# Mutating a nanobody against a bacterial HPt domain-containing protein

Target, an HPt domain-containing protein from bacteria: MTDTPIHSTLAHDPEFRDLVSAFVEELSARTGRIVNSIGRGDLDAAADLLHQLKGAAGIYGFNPIYQAAAEVEKLARDGSSEISERAKDLASLCKRATSTPE

Starting nanobody, numbered sequentially along the chain: QVQLVESGGGLVQAGGSLRLSCVVSGSLFSKAYMGWYRQAPGKQRELVAAIGRRGGALYVDSVKGRFTISKDNAKKTVYLQMNSLKPEDTADYFCNLIIVGYVTYKVWGQGTQVTVSS

In silico complex, binder last:
């Protein structure tokens, strides 16, 4: 199966469900700002946004997004020519995120 | 209008403890998710701990086992107990309040400085 949803490790915990939902709702805006920063050549801004995304994804239980954001953050700080492609992969991964439990 | 006032920062030796407080004005405390963030010199602000409306707590890995977030609903106060402090914990610490509903409402405090010396 091609586009399996990514669930938070916290999705079954009613204490944090609303926070997880708020994070998932913000993801498209966050990835949009990251991609736009890269398109402008502002890799310092992209790295900052990626660092923030990495932190939030880690605490809200989205390890695949945490790891992808960490990789793209490193590419941004290194000035890698691969950053645009990998940021699009990150954006695609973020589209698979859901706040619902399986 | 909601205001968050942090206190309890200071200078402490490595291995020591501090307890931060964040007093929340207004009626939104019971509806809020609360968190502590920190920002070291030259670094970006990062989430440290969060607490849900019923007291469930989340921590980043670097502070698990050393820091405890808690709250007192009667005093409208959130605490961060910081034990076994390391120089790497030196930062400005900020309290944050989040209400999730039709729109997400967020408020930040002004911060309290923690300095951990060896």
């Amino acid at each position: 199966m091609t586009d399996t949803p990514i669930h938070s490790t916290l999705a079954h915990d009613p204490e944090f469900r609303d926070l997880v939902s708020a994070f998932v709702e913000e993801l498209s805006a966050r990835t949009g700002r990251i991609v736009n920063s890269i398109g402008r050549g502002d890799l310092d801004a992209a790295a900052d946004l990626l660092h923030q995304l990495k932190g939030a994804a880690g605490i809200y239980g989205f390890n695949p997004i945490y790891q992808a954001a960490a990789e793209v953050e490193k590419l941004a700080r290194d000035g890698s020519s691969e950053i645009s492609e990998r940021a699009k992969d990150l954006a695609s991964l973020c589209k698979r995120a859901t706040s619902t439990p399986e | 209008q909601v205001q968050l006032v942090e206190s309890g920062g200071g200078l402490v030796q490595a291995g020591g403890s501090l307890r931060l407080s964040c007093v929340v004005s207004g009626s939104l405390f019971s509806k809020a998710y609360m968190g502590w963030y920190r920002q070291a010199p030259g670094k970006q602000r990062e989430l440290v701990a969060a607490i849900g409306r019923r007291g469930g707590a989340l921590y980043v890995d670097s502070v698990k086992g050393r820091f405890t977030i808690s709250k007192d609903n009667a005093k409208k106060t959130v605490y961060l107990q910081m034990n076994s402090l390391k120089p790497e914990d030196t930062a400005d610490y900020f309290c944050n309040l989040i209400i999730v509903g039709y729109v997400t409402y967020k408020v930040w405090g002004q911060g309290t400085q923690v300095t951990v010396s060896s």

The structures are computer-generated, and the binding effects are predicted from them rather than measured.

1. Problem: What does V100S, in the binder's CDR3 loop, do to the starting design? Solution: It is predicted to be beneficial, and the variant becomes the parent, the design on which further mutations are made. V100 rests against target D18 and A22, whereas the serine hydroxyl hydrogen-bonds to target E26. The binder also shifts, so that its G101 backbone bonds to target Y60 and its Y102 meets target A56. The gain may come from the new placement as much as from the serine's own bond.

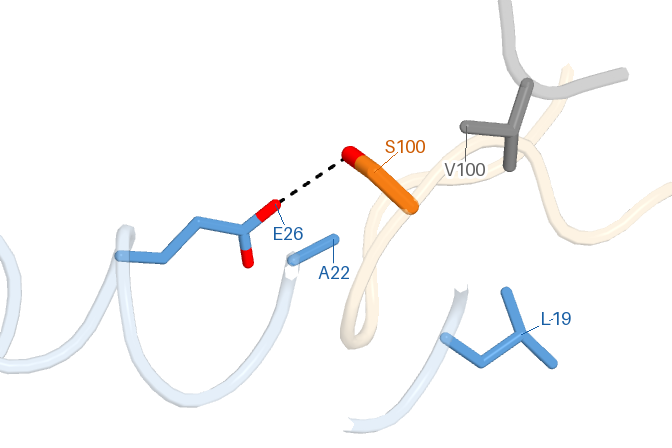
V100S near target L19, A22 and E26, with the old binder laid onto the new pose, the old side chain gray, the new one orange and target residues blue. In every panel, a dashed line is a polar contact in that particular model; the discussion ignores those that don't recur across predictions.

2. Problem: How does the parent respond to T104I in CDR3? Solution: The mutation is predicted to be deleterious and is dropped. Neither threonine nor the more hydrophobic isoleucine holds a steady contact with the target here, so the contacts do not explain the loss.

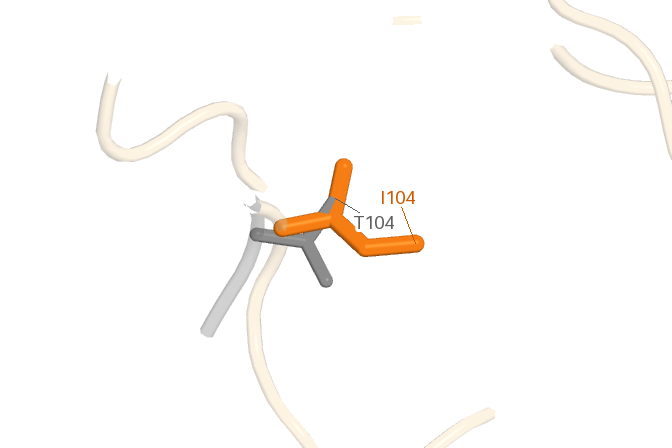
T104I, with no target residue near enough to draw.

3. Problem: K106R exchanges one positive CDR3 side chain for another. What follows? Solution: The predicted effect is deleterious, so lysine stays. Arginine forms a salt bridge with target E26, where the parent's lysine has no stable partner. However, the pose moves. Binder L47 and S100 gain contact with target Y60 and D18, respectively, but binder Y33 leaves target F16, and hydrogen bonds from binder Q44 to target D48 and from binder R53 to target E15 disappear. These losses seem to outweigh the gains.

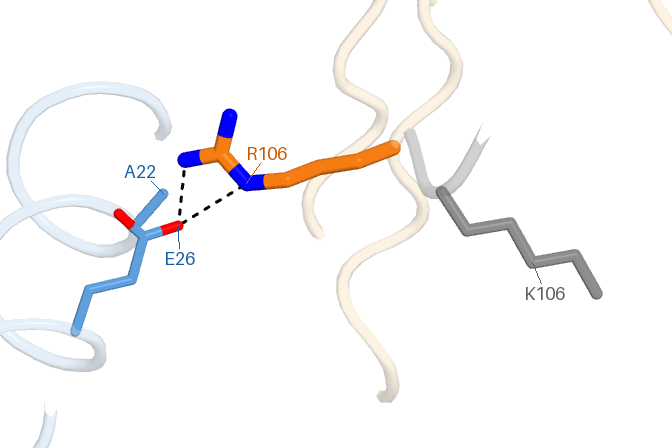
K106R beside target A22 and E26, with the old binder laid onto the new pose.

4. Problem: What happens when A50D puts an acid at the start of CDR2? Solution: It is predicted to be strongly deleterious and is discarded. Alanine only grazes target I59, and with aspartate the binder has no reliable placement. A likely reason is the cost of stripping water from a charge beside a hydrophobic surface.

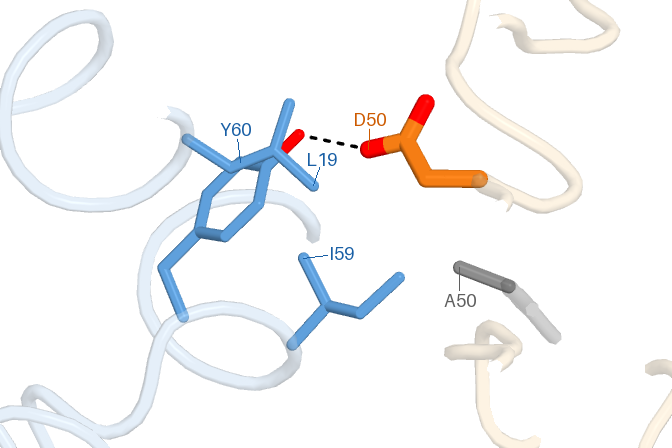
A50D with target L19, I59 and Y60.

5. Problem: How do Y33F in CDR1, R54E in CDR2, and Y102R and T104I in CDR3 fare together? Solution: The set is predicted to be strongly deleterious, and the parent stands. In the parent, Y33 and R54 hydrogen-bond with target E15, Y102 lies against target R30 and A56, and T104 has no steady partner. The variant cannot be placed with confidence. It loses the Y33 hydroxyl and may bring like charges near target E15 and R30, but no single cause is isolated.

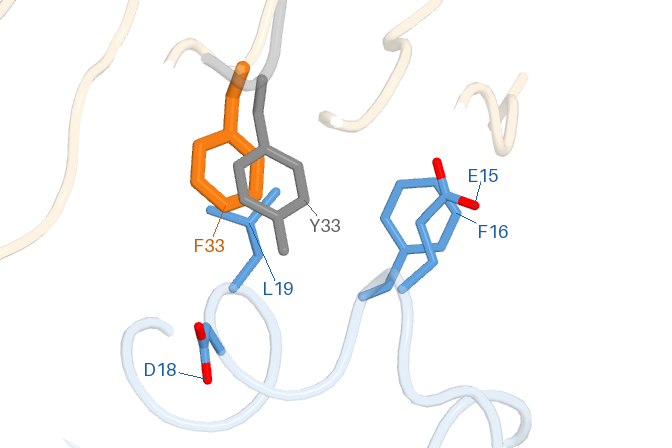
Y33F with target E15, F16, D18 and L19, the variant laid onto the parent's pose.

6. Problem: CDR3 receives I98T, I99V, S100V and V103T. What is the result? Solution: This combination is predicted to be deleterious and is not kept. Binder position 98 loosens its hold on target L19, while 99 and 103 lose their faint contacts. Valine at 100 trades the bond to target E26 for contact with target D18. The pose shifts, undoing the binder G101 and Y102 contacts gained in step 1, which plausibly contributes.

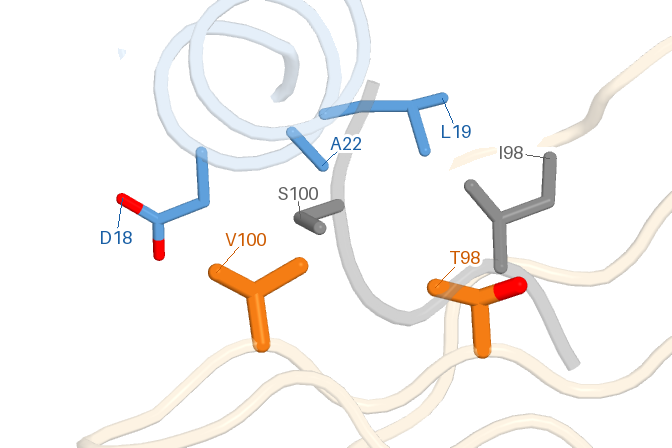
S100V and I98T near target D18, L19 and A22, with the old binder laid onto the new pose.

7. Problem: What is the effect of Y33I in CDR1? Solution: A strongly deleterious effect is predicted, so tyrosine remains. Y33 hydrogen-bonds to the backbone of target E15 while leaning on target F16 and L19. Isoleucine is hydrophobic but has neither the ring's reach nor its hydroxyl, which may be why no dependable pose emerges.

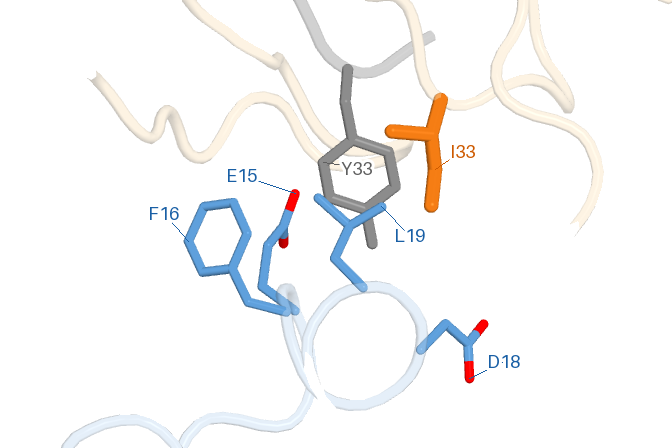
Y33I with target E15, F16, D18 and L19.

8. Problem: What comes of combining L58I in CDR2 with I98L, S100I and Y102S in CDR3? Solution: Together they are predicted to be strongly deleterious, and none is retained. The parent's L58 nestles among target L10, F16, I59 and Y60, and its I98 meets target L19. The mutations reshape both side chains, remove the hydroxyl that bonds to target E26, and delete the ring beside target R30 and A56. The resulting pose is uncertain, and the blame cannot be divided.

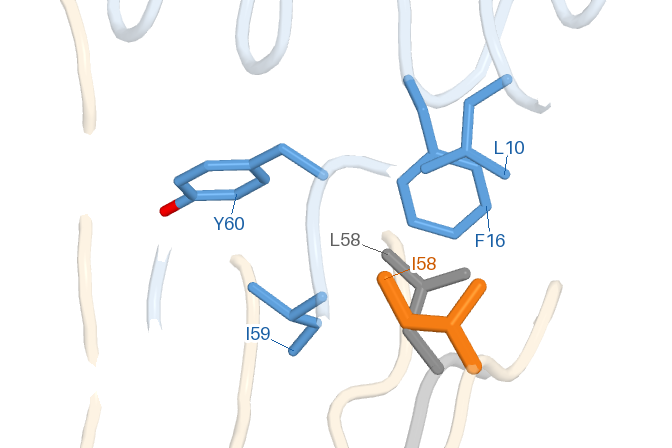
L58I with target L10, F16, I59 and Y60.

9. Problem: What comes of combining A50P in CDR2 with S100V, T104I and K106R in CDR3? Solution: The set is predicted to be strongly beneficial and gives the new parent. In a shifted pose, P50 sits against target I59 and Y60, where alanine only brushed I59. V100 contacts target D18 in place of serine's bond to E26. Two previously idle positions engage: I104 lies on target A22 and E26, and R106 forms a salt bridge with E26. Binder Y33 moves its hydrogen bond from target E15 to D18 and leaves F16. In the framework, the R45 backbone bonds to target Q52 and L47 reaches target Y60, while Q44 loses its bond to target D48. T104I and K106R are each unfavorable alone, so their value appears to depend on context. A50P is never tested alone and cannot take the credit.

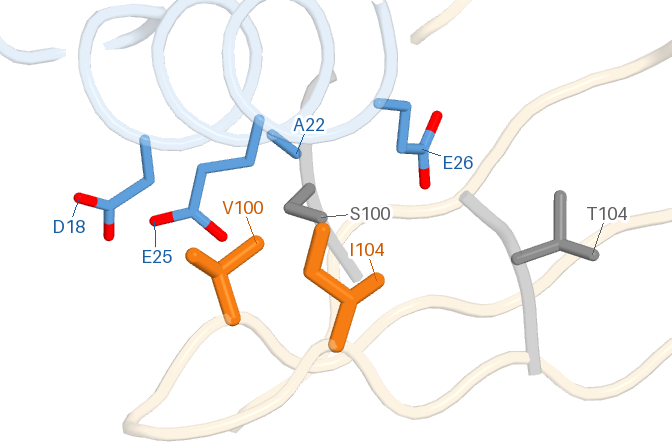
S100V and T104I near target D18, A22, E25 and E26, with the old binder laid onto the new pose.

10. Problem: How does R53F in CDR2 affect this parent? Solution: It is predicted to be deleterious, and arginine is kept. R53 only skims target E15 and D18. Phenylalanine makes fuller contact with E15, but binder Q44 parts from target D48. A positive charge probably suits this acidic patch better than a ring does, even without close contact.

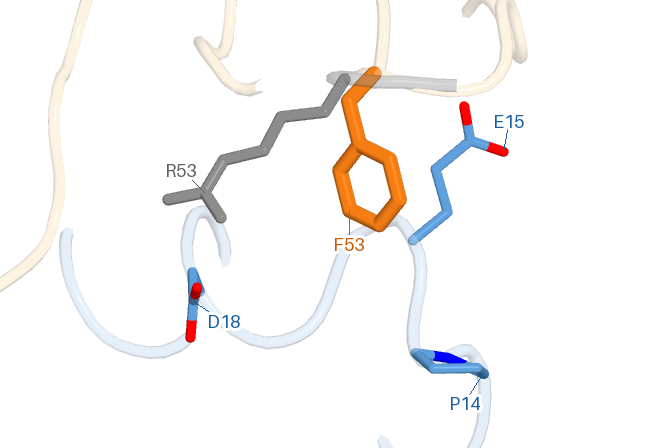
R53F with target P14, E15 and D18.

11. Problem: G55Y adds an aromatic side chain to CDR2. With what outcome? Solution: The mutation is predicted to be strongly deleterious and is rejected. G55 hydrogen-bonds through its backbone to target E15, and the tyrosine variant finds no convincing placement. The loop may need glycine's small size or unusual backbone angles to present that bond.

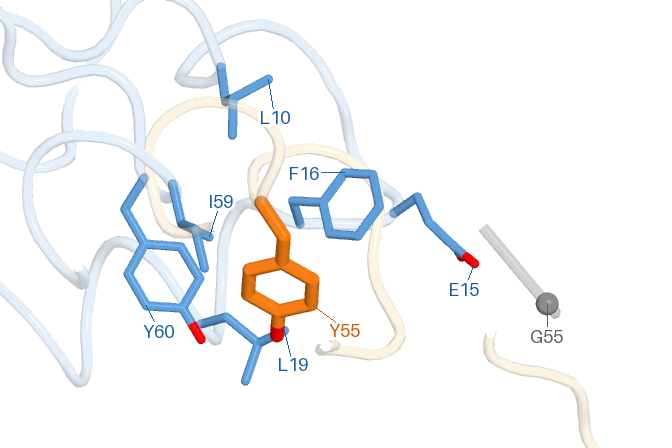
G55Y with target L10, E15, F16, L19, I59 and Y60, the variant laid onto the parent's pose.

12. Problem: What do L58I and Y59R in CDR2 do alongside I98H and R106Y in CDR3? Solution: They are predicted to be strongly deleterious, leaving the parent unchanged. In the parent, L58 contacts target F16 and I59, while Y59 and I98 lightly touch target I59 and L19, respectively. Tyrosine cannot reproduce the salt bridge from R106 to target E26, but with several mutations and no trustworthy pose, that is only one possible cause.

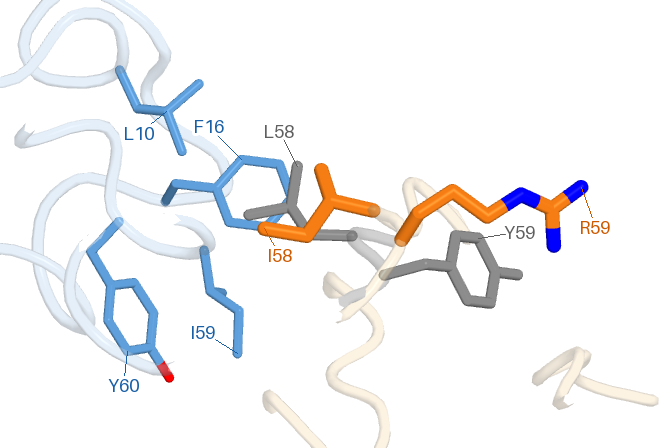
L58I and Y59R with target L10, F16, I59 and Y60.

13. Problem: I98L moves a side-chain branch in CDR3. Does it matter? Solution: It is predicted to be beneficial and is carried forward. Isoleucine only grazes target L19, whereas leucine settles against target A22, and binder I104 gains contact with target E25. Branching farther from the backbone seems to fit this helix face better. The same mutation belongs to the losing set in step 8, a reminder that a group's result says little about each member.

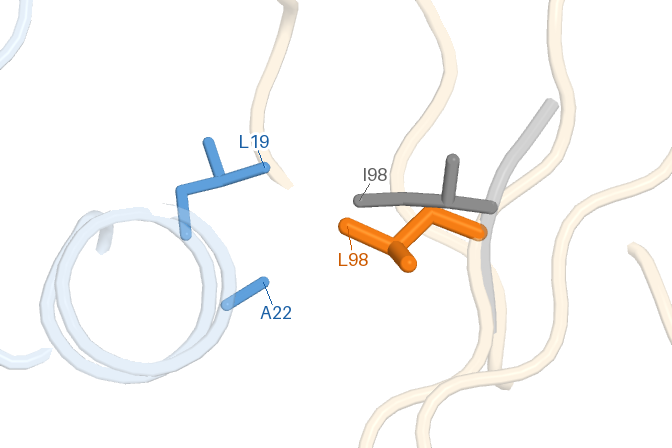
I98L with target L19 and A22.

14. Problem: What does L58P in CDR2 bring? Solution: The prediction is strongly deleterious, so leucine stays. L58 covers target F16, I59 and Y60, and proline no longer reaches Y60. Binder P50 gains target L19, but binder L98 loses target A22. Proline's short reach and constrained backbone may both contribute.

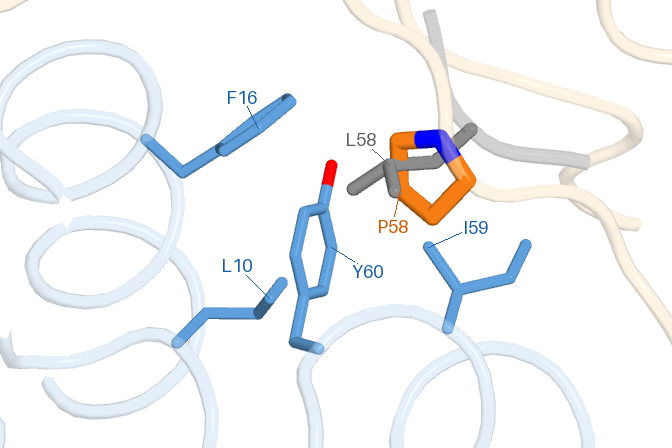
L58P with target L10, F16, I59 and Y60.

15. Problem: How does the design fare with G52E in CDR2? Solution: This is predicted to be strongly deleterious and is set aside. G52 lies just within reach of target E15, and the variant has no well-defined pose. Glutamate would plausibly crowd the loop and repel that acidic neighbor.

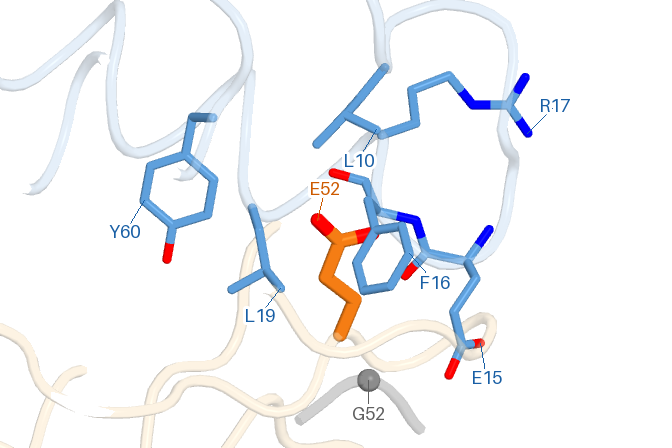
G52E with target L10, E15, F16, R17, L19 and Y60, the variant laid onto the parent's pose.

16. Problem: L98S places a small polar residue in CDR3. What results? Solution: A strongly deleterious effect is predicted, and L98 is retained. Serine gives up leucine's contact with target A22 without finding another, and binder I104 loses target E25. Binder R53 gains a salt bridge with target D18 and binder V100 reaches A22, but these apparently cannot replace the hydrophobic bulk at 98.

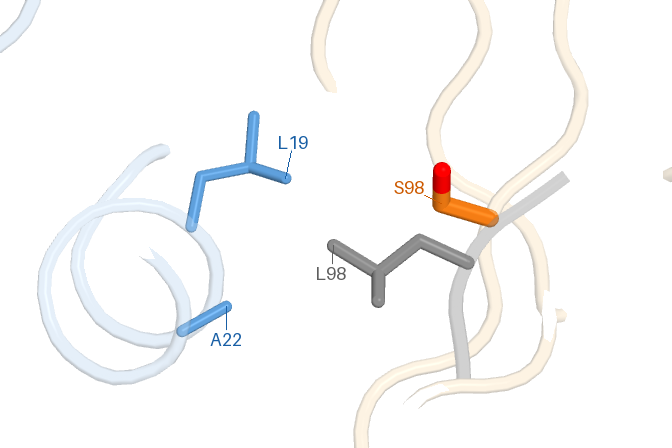
L98S with target L19 and A22.

17. Problem: What is the effect of shortening a CDR3 side chain by I104V? Solution: It is predicted to be deleterious, so isoleucine remains. I104 rests on target A22 and E25, while valine only brushes A22, E25 and E26. Binder L98 also loses target A22, suggesting that positions 98 and 104 support each other's fit.

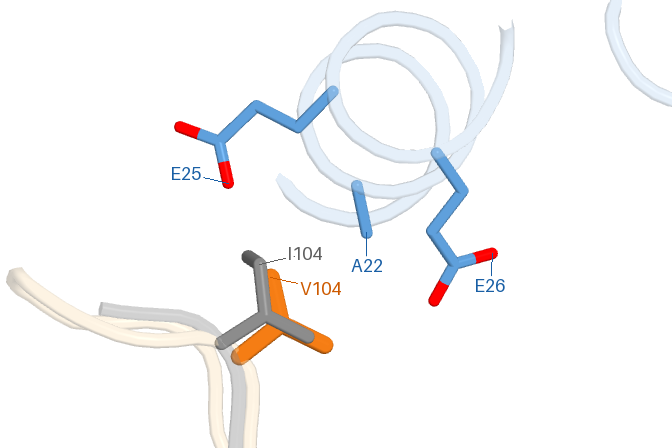
I104V with target A22, E25 and E26.

18. Problem: What happens with L58E in CDR2? Solution: The mutation is predicted to be strongly deleterious and is not adopted. Glutamate keeps leucine's contact with target F16 but loses I59 and Y60, and binder L98 again leaves target A22. As with proline, poorer coverage of this hydrophobic patch is a likely cause, here compounded by a charge.

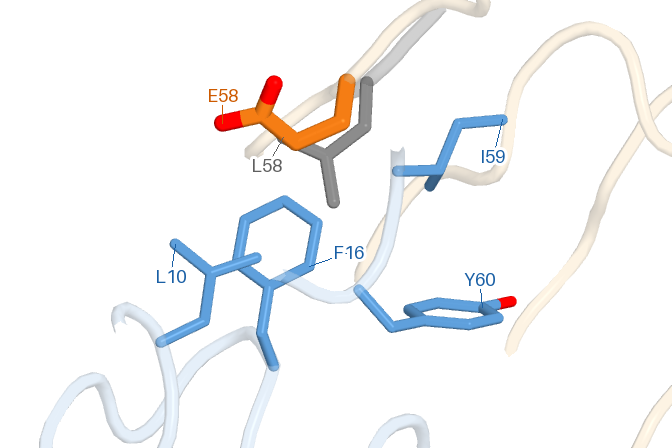
L58E with target L10, F16, I59 and Y60.

The best design is the parent from step 13: QVQLVESGGGLVQAGGSLRLSCVVSGSLFSKAYMGWYRQAPGKQRELVAPIGRRGGALYVDSVKGRFTISKDNAKKTVYLQMNSLKPEDTADYFCNLLIVGYVIYRVWGQGTQVTVSS

It carries A50P, I98L, T104I and K106R, with position 100 back at valine. Its interface is modelled with confidence, and its predicted binding is far better than that of the starting design.

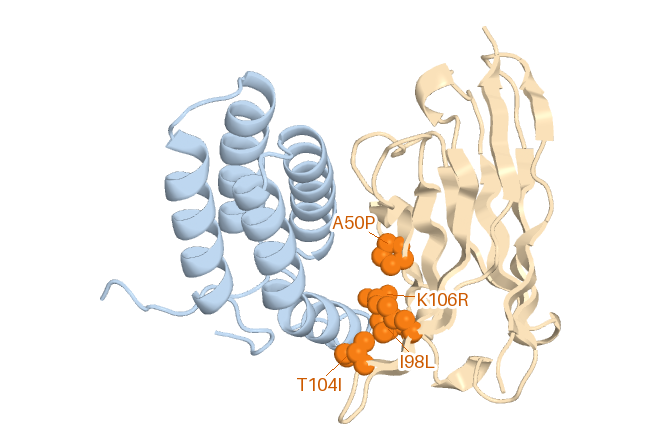
The whole final complex, with the target pale blue, the binder pale orange and side chains that differ from the start as orange spheres.

For this target, the predictions favor nonpolar cover over F16, I59 and Y60, supplied by binder L47, P50, L58 and V60. Along the target helix bearing D18, A22, E25 and E26, they favor leucine at binder 98 and isoleucine at 104, accompanied by V100 on D18 and R106 paired with E26. The choices at 50, 100, 104 and 106 are supported as a set, and serine is preferred at 100 in the starting context.

Around the target's acidic E15 and D18, the predictions favor tyrosine at binder 33, arginine at 53 and glycines at 52 and 55, with the backbone of 54 to 56 hydrogen-bonding to E15. Binder framework residues 43 to 46 add largely polar contacts around target D48, H51 and Q52, though no step tests them.

The predictions disfavor acids at binder 50, 52 and 58, proline at 58, a bulky ring at 55 and smaller side chains at 98 or 104. They also caution against judging a mutation by a new salt bridge alone, since it can come at the cost of contacts elsewhere.